A tyrosine on a helix of the bacterial sulfur carrier protein ThiS lies where the heavy and light chains of the starting antibody Fv meet this target. On one side of it runs a strand of alternating glutamates and isoleucines; on the other, the helix gives way to a loop.

Target sequence: MQVQVNSEKIEIEEGLTIDKFFFSYANKEARGVALAVNDSVVSRKDWAQTVLHENDRILIITATQGG

Starting Fv: VH: QVQLVQSGAEVKKPGASVKVSCKASGYTFTDYPLNWVRQATGQGLEWMGGMNLEYGDTGYAQKFQGRVTMTTNTAISTAYMELSSLRSEDTAVYYCVRINQFFDGSPFPTKVEPWGQGTLVTVSS VL: QSVLTQPPSASGTPGQRVTISCSGSSSKIANYFISWYQQLPGTAPKLLIYSNNNRPSGVPDRFSGSKSGTSASLAIGGLQSEDEADYYCAAIFFSEVTREVFGGGTRLTVL

The predicted pose of the binder on its target:
Amino acid sequence: MQVQVNSEKIEIEEGLTIDKFFFSYANKEARGVALAVNDSVVSRKDWAQTVLHENDRILIITATQGG
Amino acid sequence: QVQLVQSGAEVKKPGASVKVSCKASGYTFTDYPLNWVRQATGQGLEWMGGMNLEYGDTGYAQKFQGRVTMTTNTAISTAYMELSSLRSEDTAVYYCVRINQFFDGSPFPTKVEPWGQGTLVTVSS
Amino acid sequence: QSVLTQPPSASGTPGQRVTISCSGSSSKIANYFISWYQQLPGTAPKLLIYSNNNRPSGVPDRFSGSKSGTSASLAIGGLQSEDEADYYCAAIFFSEVTREVFGGGTRLTVL
């Protein structure tokens, strides 16, 4: 199925939860990351139970360290 | 240095099974996915399946579903690929390869490296 | 079977620029990350290009990748005799594991 990640369209398997998508897409050392689906932030505790759907808009945001 | 070292060549009869090992060093074994790819002599590369070591998931190419099993021993940083009901067309070099996904703010951080040195499996009657 | 189609062979002379194509069925290739691998005889494949157009450290800048619409391309500028090898494209997509689909490969001959 098609989803959008930070402005890029990508193909992922149907029925993925956010936690499995994130580990496949990025390594787990990416701490300080916030993730939103369709403009709604999803708390990390909810990632394992949140299923992605066709044309979902996923935004991955890294923490800014000032500057 | 990051390295994948595979077990040695094997000769098998049709109907047997083979289990190829892949020992990782130089990185945290469970932080990265691992794939298995094979190549028959004079042929192209063929993805067999992959492993998500954080969550213990496996996914296999449909061609191998029911014949392949991928497992790990995390205490020794080693992955295994077992292929059963061997046929002559399974004669190939089998590779393990790390999926080096690195998110640094870039949206596309996936490198497929390093590869193991390969394990020749010969199936002959 | 291969979802990605590559020409089975390509050739060039030293100093030329050679392009190897990788095309998918329809526009789906636009949604995949494309990797390119070099395989010298008797060796494991080596990553040349990841995520469509990025070179890993140690790969010369005469290797470049691009993707548009229904196809991806590997370009090799300033062709050298050591570039004689098999070249594979692969499409990457994400599931519970990282899946790859390989092209059929292109044998490059340097004349």

Every structure, gain, loss and unchanged result described here is a computational estimate rather than a measurement. Numbering is sequential along each chain, and binder residues are labelled heavy or light. Each variant is made from the parent, the best design so far.

## Variant 1

Light N31G scores level with the parent and is not kept. Light Asn31, in CDR-L1, hydrogen-bonds to target Gln2 and rests against Ile10 and Glu11. Glycine gives up these contacts but retains the main-chain hydrogen bond with Glu11, suggesting that the side chain contributes little in this parent.

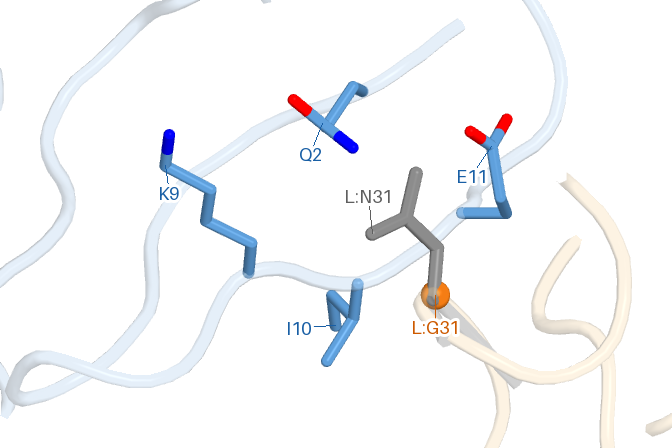
Light N31G beside target Gln2, Lys9, Ile10 and Glu11, with the old side chain in gray, the new residue in orange and the target in blue. Each close-up shows one of several predicted models, with close polar atoms joined by dashes; some don't hold up in repeat predictions, and the text doesn't count them.

## Variant 2

Heavy F102Y + light F94S ranks worse, and the parent stands. In CDR-L3, light Phe94 lies against target Ile10, Ile12, Ser24 and Tyr25, whereas heavy Phe102, in CDR-H3, only grazes target Asn27. The variant cannot be placed reliably, so its contacts are unknown. Losing the ring over a largely hydrophobic patch is the likelier cause.

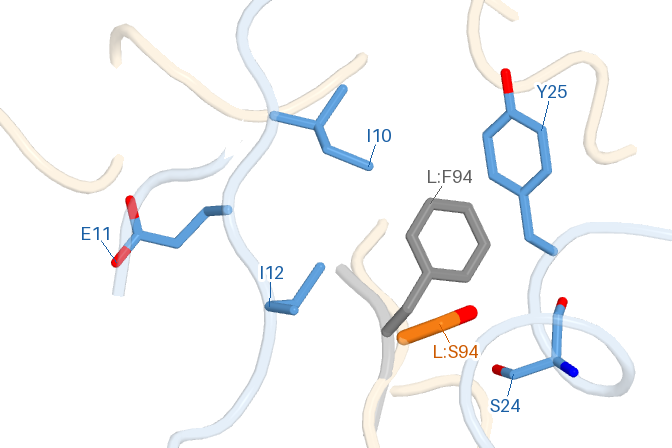
Light F94S laid onto the parent's pose, with target Ile10, Glu11, Ile12, Ser24 and Tyr25.

## Variant 3

Heavy F102W + light Y32E gives a predicted loss and is discarded. Again, no dependable pose emerges. Light Tyr32 contacts target Glu11 in the parent, so a glutamate there may be repelled, although the bulkier heavy Trp102 could also be responsible.

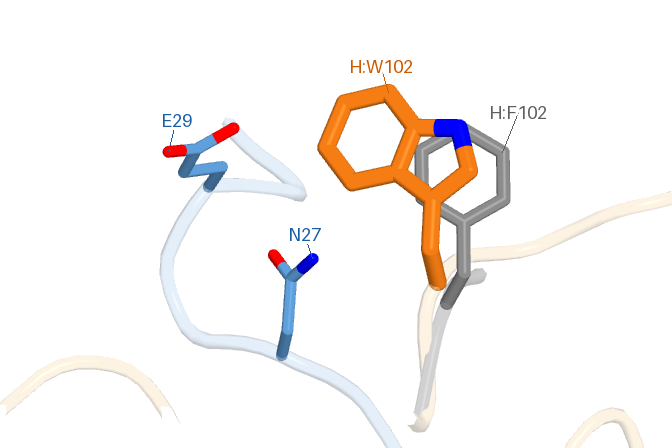
Heavy F102W superimposed on the parent's pose, near target Asn27 and Glu29.

## Variant 4

Heavy Y55F + heavy F102L leaves the ranking essentially unchanged and is not adopted. In CDR-H2, heavy Phe55 keeps the tyrosine's contacts with target Asp19 and Phe23 and adds Lys20, while heavy Leu102 settles against target Asn27. Elsewhere, light Phe33 parts from target Tyr25, and light Phe94 from target Ile10. These changes may offset one another.

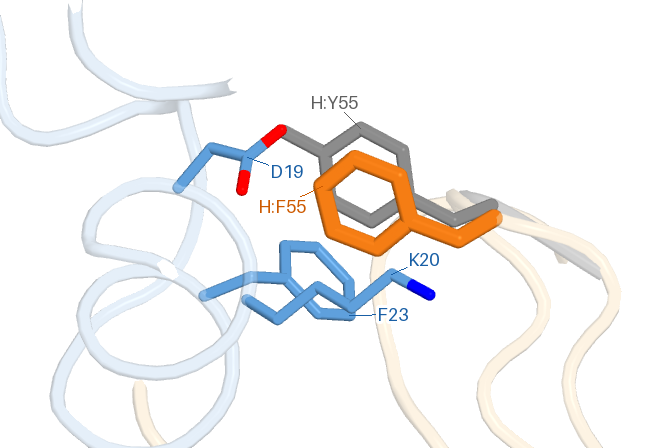
Heavy Y55F with target Asp19, Lys20 and Phe23.

## Variant 5

Heavy Q101N is predicted to bind more tightly and becomes the parent. The glutamine side chain in CDR-H3 hydrogen-bonds to the backbone of target Phe23. Asparagine, one methylene shorter, also reaches the backbone of Ser24 and Asn27 and still lies along Tyr25, Ala26 and Asn27. The shorter amide seems to fit the end of the helix better, where backbone groups lack their usual helical partners. Heavy Tyr32 also gains a hydrogen bond to target Asn27.

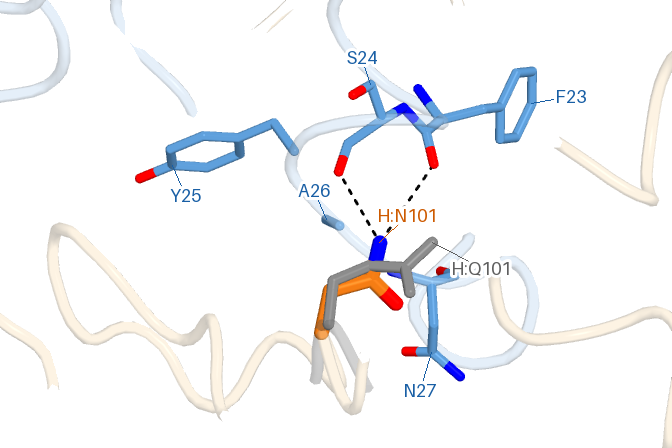
Heavy Q101N with the target segment from Phe23 to Asn27.

## Variant 6

Light N31G + light E96G scores below the parent and is dropped. Light Gly31 again retains only its main-chain bond with target Glu11. Light Gly96 removes a negative charge near target Glu13 but merely brushes Leu16 and Ser24, and neighbouring light Ser95 loses its backbone hydrogen bond to target Ser24. Because light N31G alone is neutral in the earlier parent, a loosened CDR-L3 is a plausible explanation.

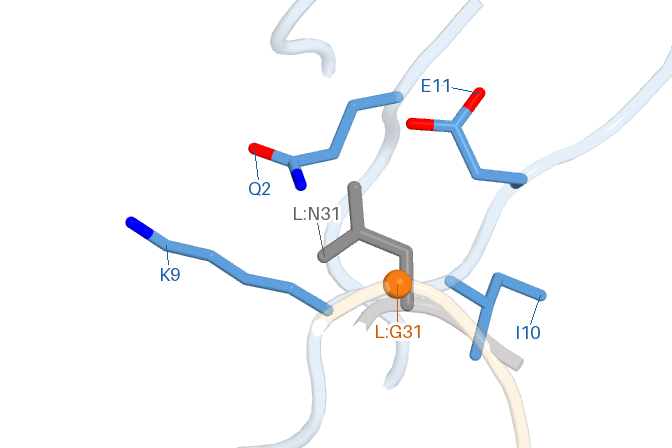
Light N31G near target Gln2, Lys9, Ile10 and Glu11.

## Variant 7

Heavy N101L + light F93Y is predicted to bind more weakly, so the parent remains. Leucine resembles asparagine in size, but its side chain cannot hydrogen-bond, and heavy Leu101 is left with a marginal contact to target Tyr25. Light Tyr93 covers target Glu11, Ile12 and Glu13 as the phenylalanine does. The contacts therefore point to the missing amide.

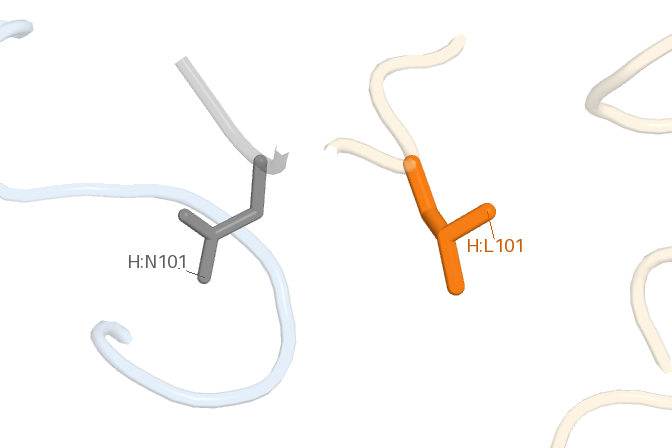
Heavy N101L, with the parent laid onto the variant's pose and no target residue close enough to draw.

## Variant 8

Heavy D57W + light F93K brings a predicted gain, and both substitutions are carried forward. In CDR-H2, heavy Asp57 forms a salt bridge with target Lys20; tryptophan instead spreads over Asp19, Lys20 and Phe23 on the helix. Light Lys93 maintains the contacts with target Glu11, Ile12 and Glu13, and light Phe94 gains a main-chain bond with target Glu11. Broader helix coverage, positive charge beside the acidic strand, or both may outweigh the costs, which include the salt bridge from heavy Glu54 to target Lys28.

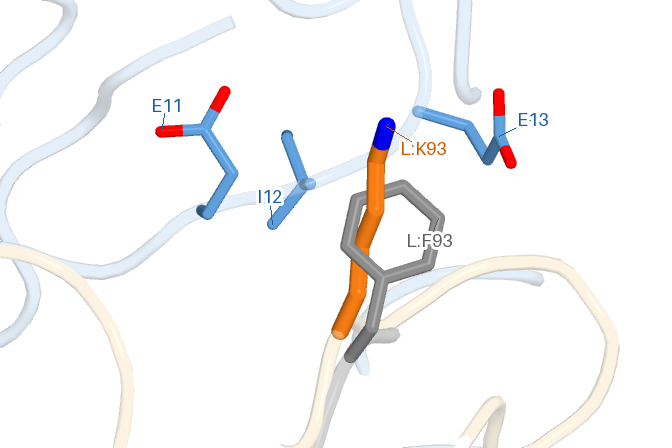
Light F93K alongside target Glu11, Ile12 and Glu13.

## Variant 9

Light F94L + light E96M ranks far worse and is rejected. Light Leu94 keeps target Phe21, Ser24 and Tyr25 and adds Ile12, but loses Ile10 and the main-chain bond with Glu11. Light Met96 touches target Lys20 just as the glutamate does. The aromatic ring may be needed to seat CDR-L3 against the strand, though these modest changes do not fully explain so large a drop.

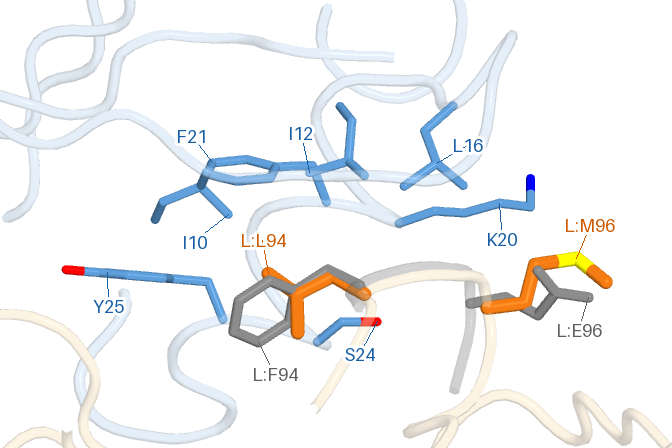
Light F94L + light E96M among target Ile10, Ile12, Lys20, Phe21, Ser24 and Tyr25.

## Variant 10

Light F33L + light T98I scores above the parent and replaces it. Light Leu33 stays on target Ile10 while releasing Glu8. Light Ile98 fits against target Ser24, which the threonine scarcely reaches, and light Lys93 now forms a salt bridge with target Glu13. Aliphatic side chains appear to suit these sites, but their separate contributions are unresolved.

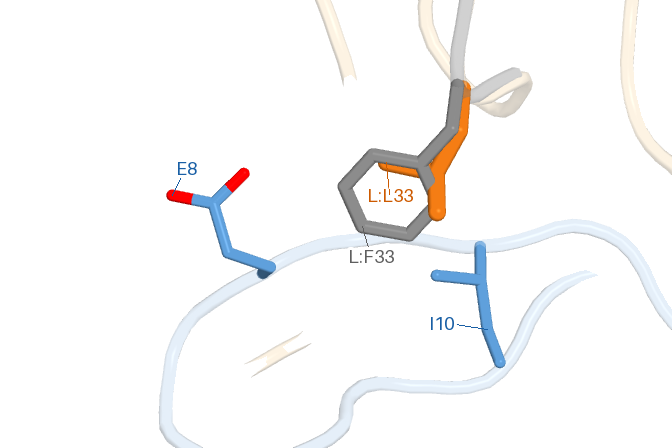
Light F33L with target Glu8 and Ile10.

## Variant 11

Light L33Y causes a large predicted loss and is not retained. The tyrosine hydrogen-bonds to target Glu8 but abandons the leucine's contact with Ile10. Across the interface, heavy Asn52 and heavy Pro107 lose hydrogen bonds to target Phe23 and Tyr25, respectively. The longer, polar-tipped side chain may shift the whole Fv, at a cost its new bond cannot repay.

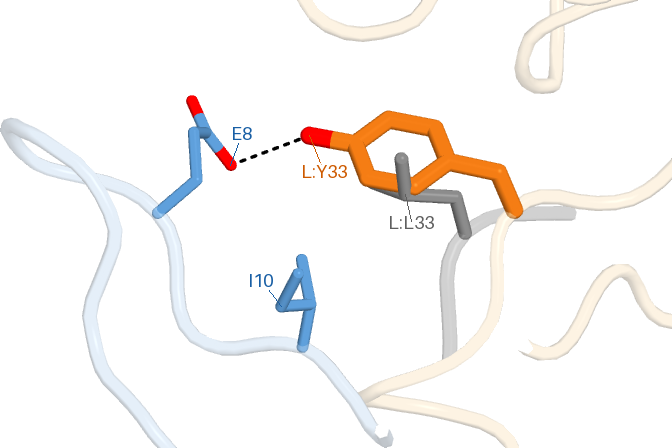
Light L33Y with target Glu8 and Ile10.

## Variant 12

Heavy D31F + light F94R scores far below the parent and is set aside. In CDR-H1, heavy Phe31 exchanges a salt bridge with target Lys28 for packing against Lys28 and Glu29. Light Arg94 preserves the main-chain bonds and the contact with target Tyr25, yet loses Ile10, Ile12 and Phe21. A charged group probably suits that hydrophobic patch poorly, and the missing salt bridge may add to the loss.

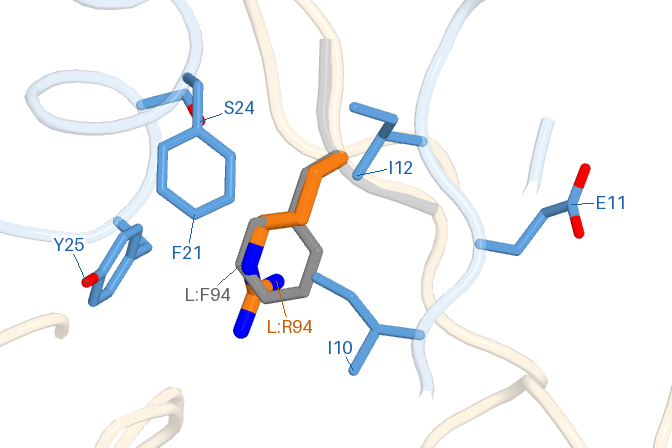
Light F94R amid target Ile10, Glu11, Ile12, Phe21, Ser24 and Tyr25.

## Variant 13

Light N31G + light K93G is predicted to bind much more weakly, leaving the parent in place. Light Gly31 gives up contact with target Gln2. Light Gly93 forfeits the lysine's salt bridge with target Glu13 and nearly all its packing along the strand. Given the neutral result of variant 1, removal of the lysine probably matters more.

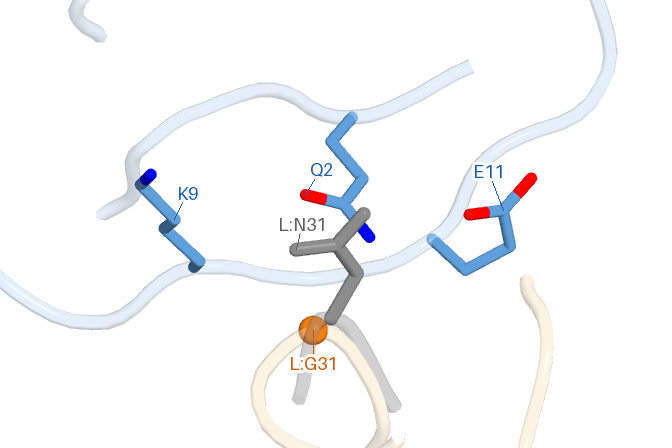
Light N31G next to target Gln2, Lys9 and Glu11.

## Variant 14

Heavy P33I + heavy N100R ranks better and becomes the parent. Neither replaced residue has a stable target contact in the preceding parent. Heavy Ile33 now meets target Ser24, while heavy Arg100 makes no lasting contact. Nearby, heavy Phe102 and heavy Phe103 gain main-chain bonds with target Tyr25, as heavy Pro107 loses its bond to that residue and heavy Asn101 its main-chain bond with target Asn27. The gain may thus be indirect, through a repositioning of CDR-H3 by either substitution.

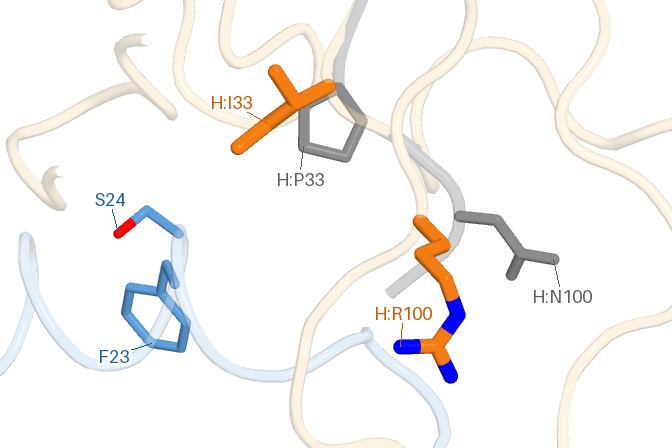
Heavy P33I + heavy N100R with target Phe23 and Ser24.

## Variant 15

Light N31R + light K93Y produces a large predicted loss and is not kept. Light Arg31 trades the hydrogen bond to target Gln2 for salt bridges with target Glu11 and Glu54. Light Tyr93 touches only target Glu11, leaving Ile12 and Glu13, and heavy Phe103 loses its main-chain bond with target Tyr25. The added charge pairs apparently cannot compensate.

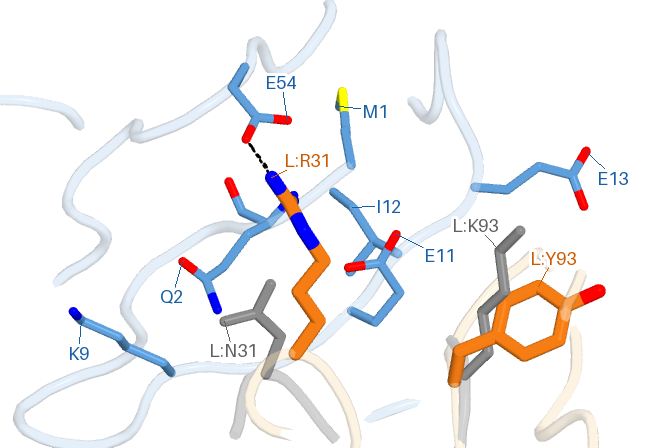
Light N31R + light K93Y with target Gln2, Glu11, Ile12, Glu13 and Glu54.

## Final design

Variant 14 is the best overall and ranks far better than the starting Fv, with a confidently predicted interface. It carries heavy P33I + D57W + N100R + Q101N and light F33L + F93K + T98I.

Final Fv: VH: QVQLVQSGAEVKKPGASVKVSCKASGYTFTDYILNWVRQATGQGLEWMGGMNLEYGWTGYAQKFQGRVTMTTNTAISTAYMELSSLRSEDTAVYYCVRIRNFFDGSPFPTKVEPWGQGTLVTVSS VL: QSVLTQPPSASGTPGQRVTISCSGSSSKIANYLISWYQQLPGTAPKLLIYSNNNRPSGVPDRFSGSKSGTSASLAIGGLQSEDEADYYCAAIKFSEVIREVFGGGTRLTVL

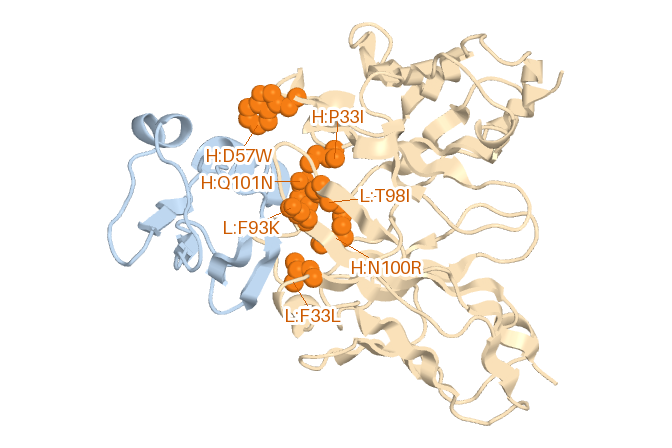
The final complex, with the target in pale blue, the binder in pale orange and side chains that differ from the start as orange spheres.

## What the predictions favor

Along the target strand from Ile10 to Glu13, the predictions favor main-chain pairing by light residues 31 and 94, supported by hydrophobic packing. Phenylalanine is preferred at light 94, spanning target Ile10 and Tyr25; variants with serine, leucine or arginine there all rank worse, though each carries another substitution. Light 33 favors leucine over tyrosine against target Ile10. Lysine at light 93 appears to suit the acidic surface, whereas glycine and tyrosine occur there only in losing pairs.

At the helix and following loop, the clearest preference is for a short amide, asparagine, at heavy 101, beside the CDR-H3 backbone that pairs with target Tyr25 and Asn27. Paired substitutions also support tryptophan at heavy 57, over target Lys20 and Phe23, and isoleucines at heavy 33 and light 98, against target Ser24. The predictions argue against glycines at light 93 and 96, and against giving up packing on the target's isoleucines for an extra hydrogen bond or salt bridge.